# Shaping a minibinder against a putative lipoprotein from Segatella baroniae

The binder covers a largely helical surface on a putative lipoprotein from Segatella baroniae. Phenylalanine, leucine, alanine, methionine and valine offer nonpolar packing there, among polar and charged neighbors.

Target sequence: MLFKQNIFLLSLFLLATSCGHSHGDGREKVLDGFADAYFNYDFQTAAQFCSPESSKWLRYEASQMTQADVDRLASKGFGAAHSIVDVENLSDSLAQYTLDVNDYYATAALDSVGRVVDHMLFKVSLRRRNNNWEVVLDSPLRPYKPYQNK

Starting binder, 69 residues: MSYERLIDYLLKNGMSPKHKEALEELIDERSGGGELDEDELEEAIDEFIEQHPEMKMLFRIMAFAAEDE

All structures here are modeled, so every effect on binding is a prediction rather than a measurement.

The starting binder docks mainly through helix 4, with further contacts from helix 1 and its tail. Each mutant is made from, and compared with, the running best, initially this starting design. All mutations are in the binder.

## Methionine 57 to tyrosine, leucine 58 to isoleucine, glutamate 67 to valine

This mutant is predicted to be very harmful. Originally, binder Met57 and Leu58 rest against target Val70, and binder Glu67 forms a salt bridge with target Arg59. Valine cannot pair with that charge, and the reshaped helix face may fit poorly, but the mutant has no reliable placement to confirm either explanation.

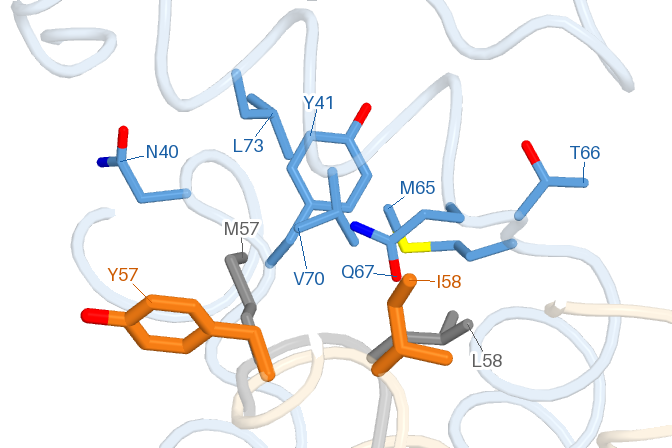
Methionine 57 to tyrosine and leucine 58 to isoleucine, overlaid on the earlier pose, with old side chains gray, new ones orange and target residues, including Gln67 and Val70, blue. The close-ups each come from a single predicted structure, whose polar contacts are dashed; only those that persist from model to model count as bonds in the text.

## Asparagine 13 to glutamine, alanine 65 to glutamate

The pair is predicted to be severely harmful. Binder Asn13 normally hydrogen-bonds to the backbone of target Ser63, while binder Ala65 meets target Ala62 and Ser63. The new contacts are uncertain, but glutamate plausibly forces bulk and charge into a space suited to a methyl group.

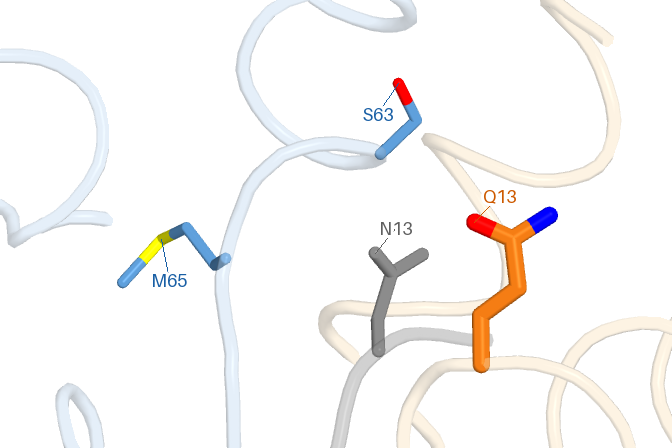
Asparagine 13 to glutamine, overlaid on the earlier pose beside target Ser63 and Met65.

## Leucine 6 to methionine, methionine 62 to alanine, glutamate 67 to serine

Together these are predicted to be harmful. Binder Ala62 loses methionine's packing against target Ser63 and Met65, and binder Ser67 only grazes target Arg59. Binder position 6 stays off the interface. Contacts also shift elsewhere, but the lost packing and salt bridge are both plausible costs.

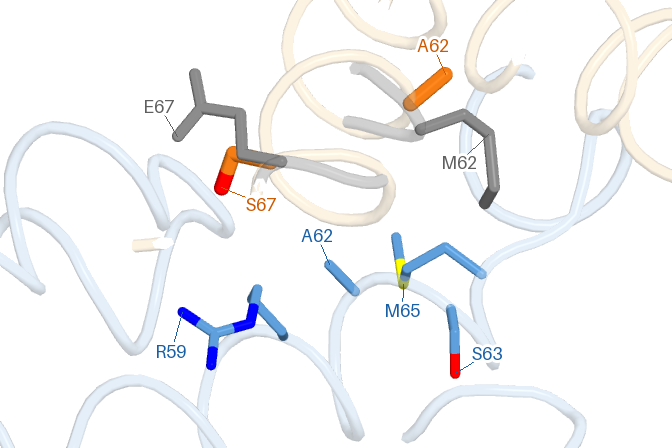
Methionine 62 to alanine and glutamate 67 to serine, with target Arg59, Ser63 and Met65.

## Phenylalanine 64 to asparagine, alanine 65 to isoleucine

A strongly harmful effect is predicted. Binder Phe64 normally nestles among target Phe43, Gln44, Ala47, Leu58, Arg59 and Ala62. Small, polar asparagine probably cannot fill this pocket, and isoleucine may crowd the adjoining surface. No dependable binding arrangement emerges.

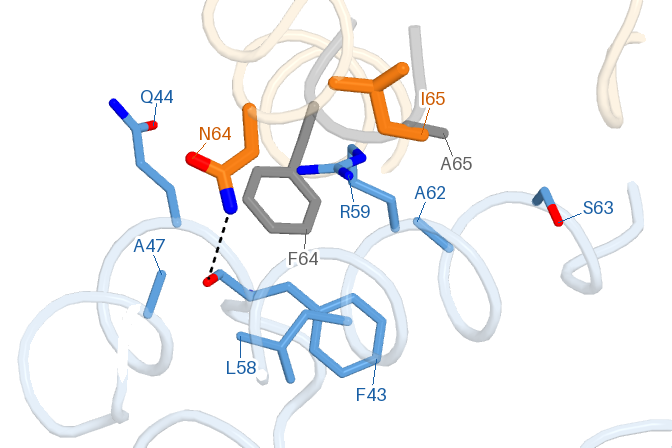
Phenylalanine 64 to asparagine and alanine 65 to isoleucine, with target Phe43, Ala62 and Ser63.

## Methionine 55 to phenylalanine, phenylalanine 64 to valine

These mutations are predicted to be very harmful, leaving the docking uncertain. Binder Met55 only brushes target Gln67, so suspicion falls on the loss of binder Phe64. Valine is nonpolar too, but probably too short to replace the ring.

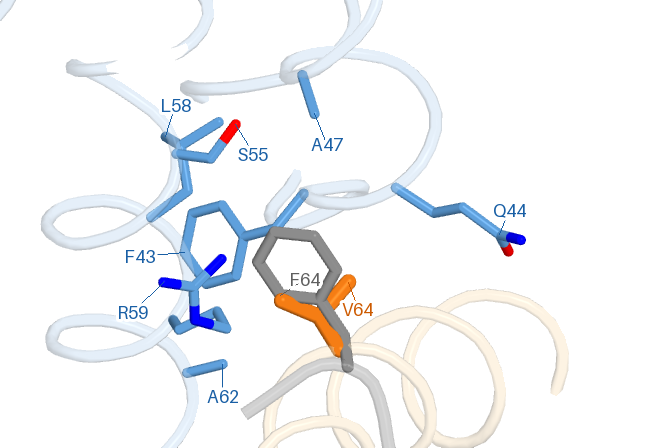
Phenylalanine 64 to valine, with target Phe43, Ala47 and Leu58.

## Asparagine 13 to lysine, glutamate 54 to leucine, isoleucine 61 to methionine

The combination is predicted to be highly harmful. Binder Ile61 ordinarily fits against target Phe43, Ala62 and Met65, whereas binder Glu54 is peripheral. Flexible methionine may fit less snugly, or lysine may disrupt the hydrogen bond to target Ser63. Without a trustworthy pose, the cause stays open.

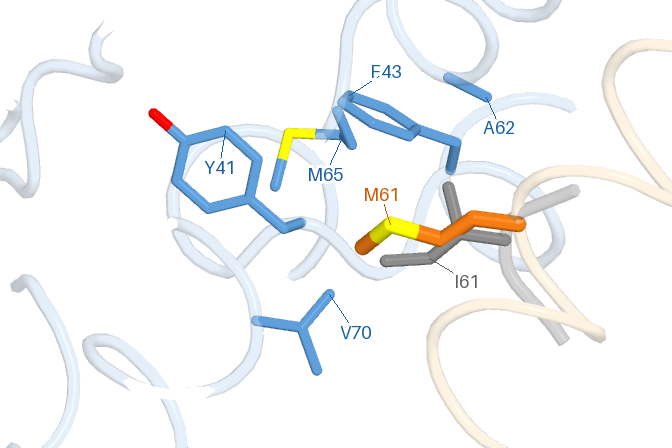
Isoleucine 61 to methionine, with target Phe43, Ala62 and Met65.

## Isoleucine 61 to arginine, phenylalanine 64 to asparagine

This pair is predicted to be very harmful. The original side chains, a helical turn apart, share target Phe43 and Ala62. Burying charged or polar groups there would sacrifice their interactions with water, which may explain why the mutant finds no convincing placement.

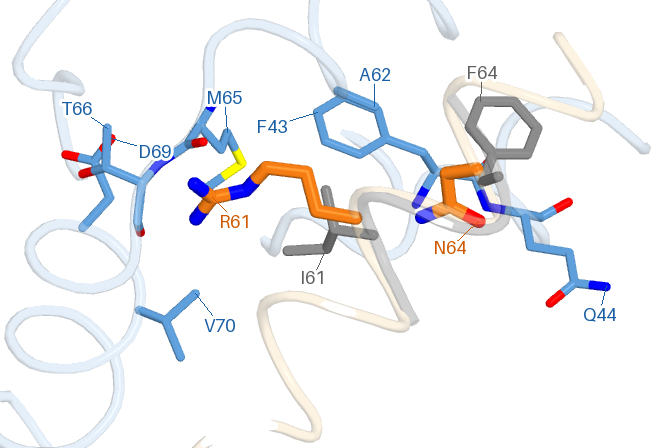
Isoleucine 61 to arginine and phenylalanine 64 to asparagine, overlaid on the earlier pose near target Phe43, Ala62 and Met65.

## Leucine 58 to methionine, methionine 62 to phenylalanine

The predicted effect is harmful. Binder Met58 keeps target Gln67 and Val70 but loses Thr66, while binder Phe62 keeps target Met65 but loses Ser63. Binder Tyr9 also loses its packing on target Ser63. Preserving nonpolar character apparently does not guarantee the same fit.

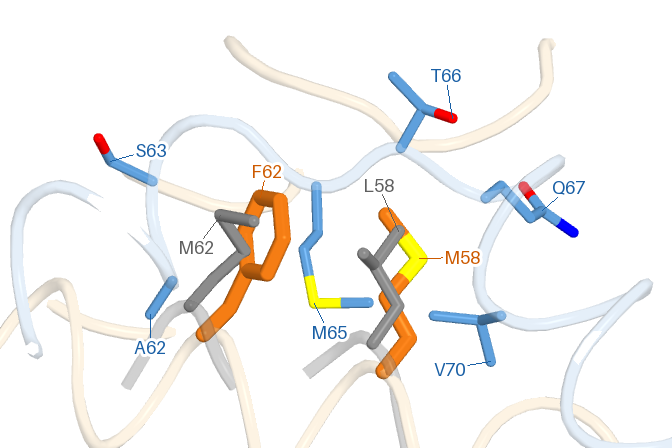
Leucine 58 to methionine and methionine 62 to phenylalanine, with target Ser63, Met65 and Thr66.

## Phenylalanine 64 to lysine, alanine 65 to valine, glutamate 67 to methionine

This mutant is predicted to be severely harmful, and its contacts cannot be assigned. Lysine brings charge to the pocket position, valine adds bulk where alanine meets target Ala62, and methionine removes the charge paired with target Arg59. Any of these could contribute.

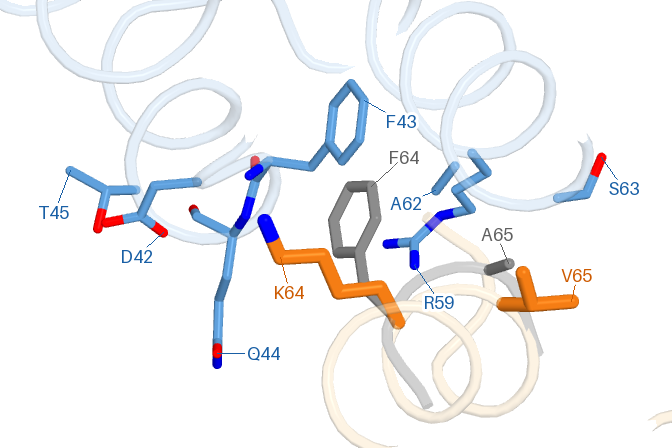
Phenylalanine 64 to lysine and alanine 65 to valine, overlaid on the earlier pose near target Phe43, Arg59 and Ala62.

## Glycine 34 to arginine, lysine 56 to arginine

These mutations are predicted to be harmless but offer no clear gain, so neither is kept. Neither position holds a lasting target contact before or after. Elsewhere, the binder gains contacts with target Gln67 and loses some with Ser63 and Thr66, perhaps an even trade.

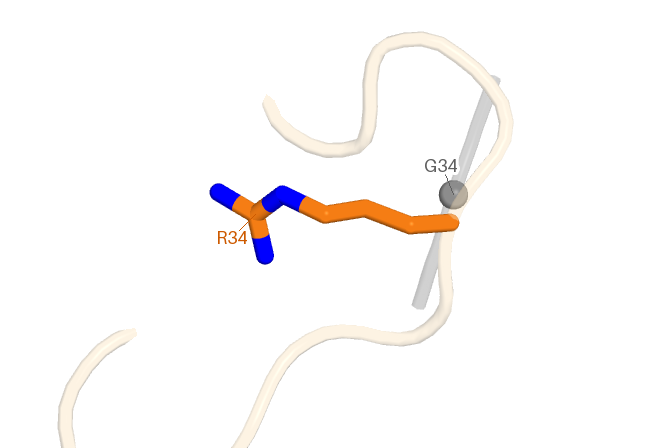
Glycine 34 to arginine, with the old binder overlaid on the new pose and no target residue near enough to draw.

## Alanine 65 to tryptophan, glutamate 67 to tyrosine

Adding these rings is predicted to be very harmful. Tryptophan probably cannot fit where alanine meets target Ala62 and Ser63, and tyrosine cannot preserve the salt bridge to target Arg59. The mutant's position on the target is unresolved.

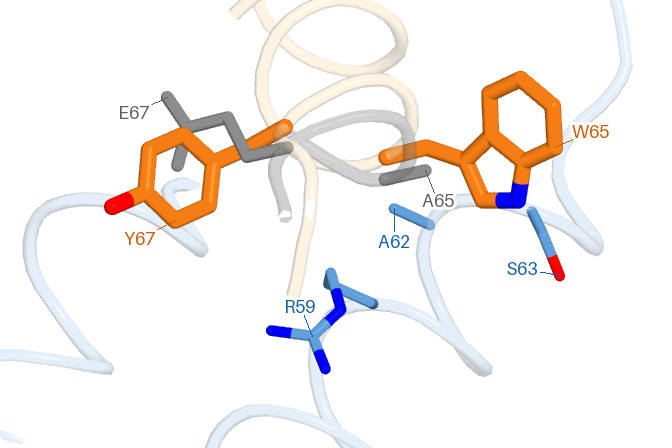
Alanine 65 to tryptophan and glutamate 67 to tyrosine, with target Arg59, Ala62 and Ser63.

## Methionine 57 to alanine, alanine 65 to tyrosine

A highly harmful effect is predicted, with no reliable docking. Shortening binder Met57 probably gives up its contact with target Val70, while a ring in place of binder Ala65 may push helix 4 off the surface.

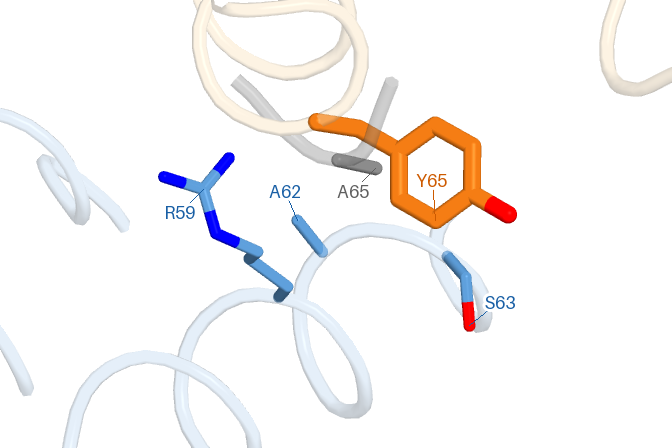
Alanine 65 to tyrosine, with target Arg59, Ala62 and Ser63.

## Glutamate 54 to lysine, phenylalanine 64 to leucine

The mutant is predicted to be very harmful. Binder Glu54 scarcely reaches target Gln67, although reversing its charge could matter. The new geometry is uncertain, but the likelier problem is that leucine lacks the broad, flat face that phenylalanine offers the pocket.

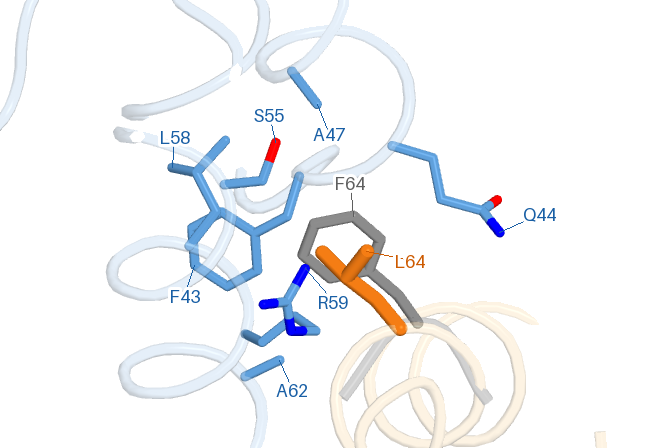
Phenylalanine 64 to leucine, with target Phe43, Ala47 and Leu58.

## Methionine 57 to phenylalanine, methionine 62 to phenylalanine

This pair is predicted to be harmless, about level with the starting design, which remains the running best. Binder Phe57 retains target Val70 and adds Tyr41, and binder Phe62 retains target Ser63 and Met65. Since Phe62 is tolerated here, its earlier poor showing may reflect the accompanying leucine 58 to methionine, or that particular combination.

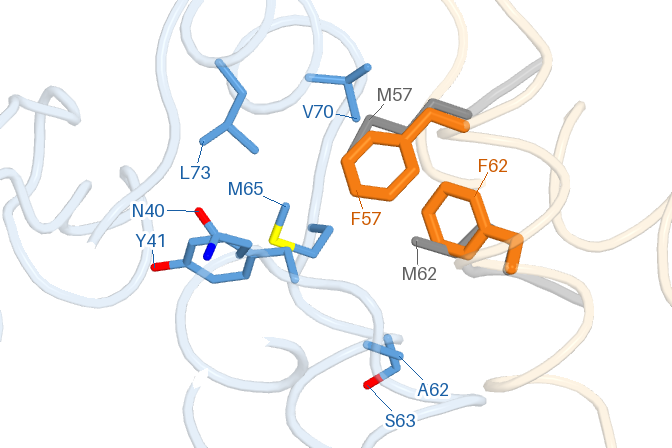
Methionines 57 and 62 to phenylalanine, with target Tyr41, Ser63, Met65 and Val70.

## Phenylalanine 64 to tyrosine, alanine 65 to glutamate, glutamate 67 to isoleucine

Together these are predicted to be severely harmful, and no credible pose results. Tyrosine's hydroxyl may not suit the pocket. However, glutamate may also crowd target Ala62, and isoleucine cannot form a salt bridge with target Arg59, so tyrosine cannot be judged separately.

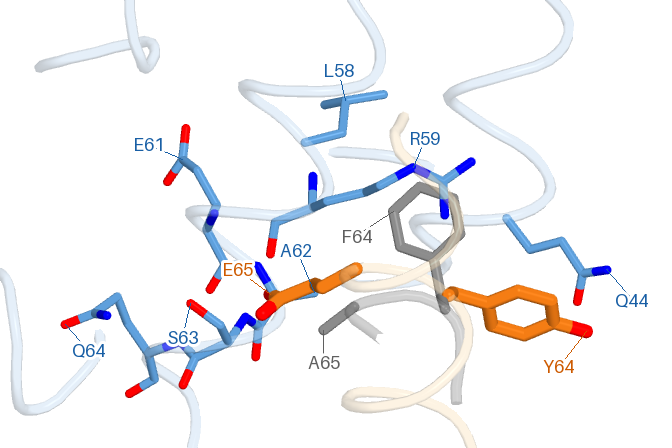
Phenylalanine 64 to tyrosine and alanine 65 to glutamate, overlaid on the earlier pose near target Arg59, Ala62 and Ser63.

## Isoleucine 61 to valine, alanine 65 to glutamine

The predicted effect is very harmful. Valine shortens a side chain lying against target Phe43 and Met65, while glutamine lengthens one facing target Ala62 and Ser63. A gap beside a clash is plausible, although the model is too uncertain to show it.

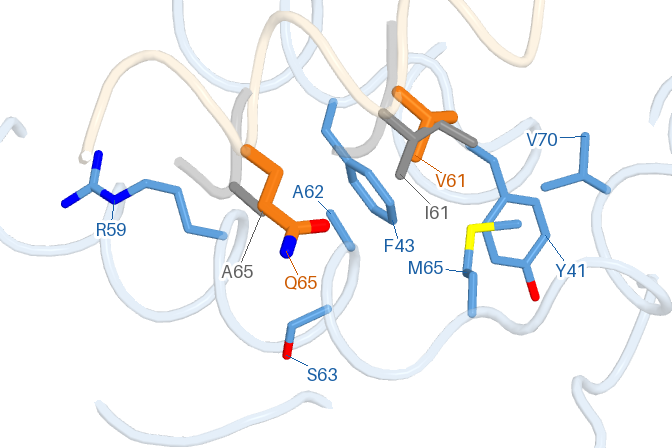
Isoleucine 61 to valine and alanine 65 to glutamine, with target Phe43, Ala62 and Ser63.

## Glycine 14 to glutamine, glutamate 69 to glutamine

This pair is predicted to be helpful, and the mutant becomes the running best. Where glycine hardly reaches target Gln67, binder Gln14 makes a backbone-to-backbone hydrogen bond with it and lies against target Thr66. Binder position 69 moves from target Lys56 to Ser55 and Arg59.

Binder Ser16 and His19 also gain hydrogen bonds to target Gln67, while binder Asn13 loses its bond to target Ser63. The polar network may contribute, but similar bonds appear in the harmless mutants, so the glutamines' new packing may matter too.

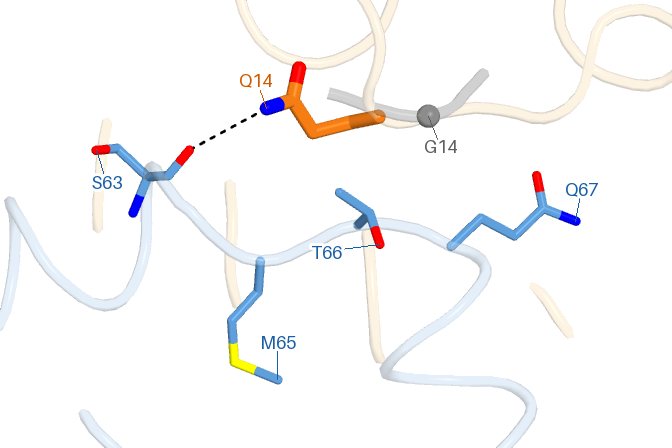
Glycine 14 to glutamine, with target Ser63, Met65, Thr66 and Gln67.

## Leucine 6 to methionine, alanine 66 to phenylalanine, glutamate 67 to serine

A helpful effect is predicted, and all three mutations are carried forward. Binder positions 6 and 66 have no lasting target contact before or after, and serine gives up the salt bridge to target Arg59. Binder Tyr9 gains a hydrogen bond to the backbone of target Ser63. Binder Phe64 regains packing on target Ala62, lost in the previous step, but loses its backbone bond to target Arg59.

These exchanges do not clearly explain the gain. The same mutations at positions 6 and 67 earlier accompany methionine 62 to alanine, which now looks the likelier source of that mutant's harm, although the backgrounds differ.

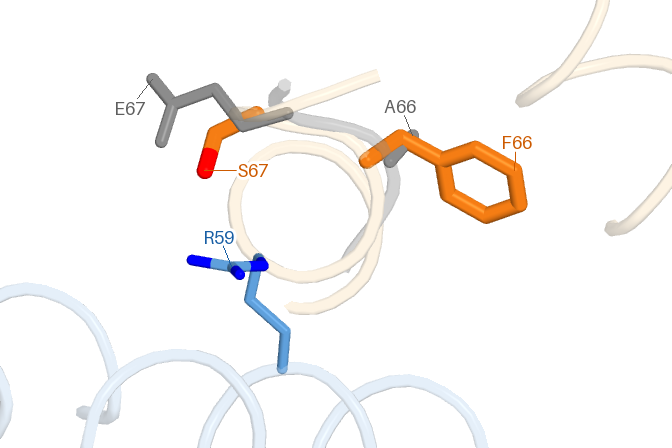
Alanine 66 to phenylalanine and glutamate 67 to serine, with target Arg59.

## Serine 16 to glutamate, arginine 60 to glutamate

These mutations are predicted to be helpful together, and both join the running best. Binder Glu16 keeps serine's backbone hydrogen bond to target Gln67 and adds packing against it. Binder Glu60 loses arginine's salt bridge to target Asp42 and finds no steady partner. The added packing may outweigh that loss, since salt bridges exposed to water often contribute little.

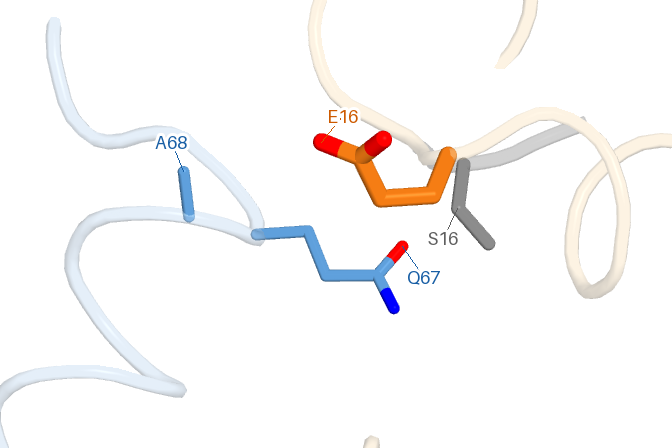
Serine 16 to glutamate, with target Gln67 and Ala68.

## The resulting design

The last mutant is the best overall, with a confidently modeled interface and a large predicted improvement over the start. It carries Met6, Gln14, Glu16, Glu60, Phe66, Ser67 and Gln69.

Final sequence: MSYERMIDYLLKNQMEPKHKEALEELIDERSGGGELDEDELEEAIDEFIEQHPEMKMLFEIMAFAFSDQ

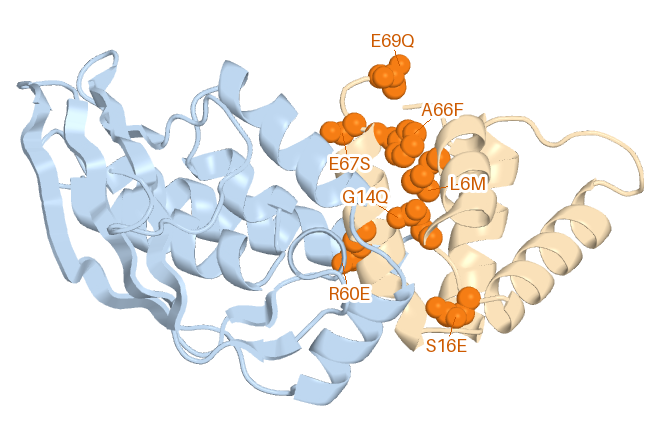
The final complex, with the target pale blue, the binder pale orange and side chains that differ from the start as orange spheres.

## What this target wants from a binder

The predictions favor a closely fitted nonpolar face on helix 4. Binder Phe64 supplies an aromatic ring to the pocket around target Phe43, Ala47 and Leu58, with branched binder Ile61 alongside and small Ala65 against target Ala62 and Ser63. Binder Met57, Leu58 and Met62 extend this face across target Met65 and Val70. Positions 57 and 62 tolerate phenylalanine together.

Beside that face, the favored design offers hydrogen-bonding partners. Binder Tyr9 and Gln14 bond to the backbone of target Ser63, and Gln14 also to that of target Met65. Binder Gln14 and Glu16 engage target Gln67 through their backbones, assisted by binder His19. The original salt bridges appear dispensable, although binder Asp68 pairs with target Arg59 in the final model.

The predictions argue against replacing binder Phe64 or Ile61, enlarging Ala65 and, more tentatively, reshaping Leu58 or shortening Met62. Because every mutant combines mutations, these preferences are inferences. Overall, the predictions favor preserving the nonpolar face while refining the residues around it.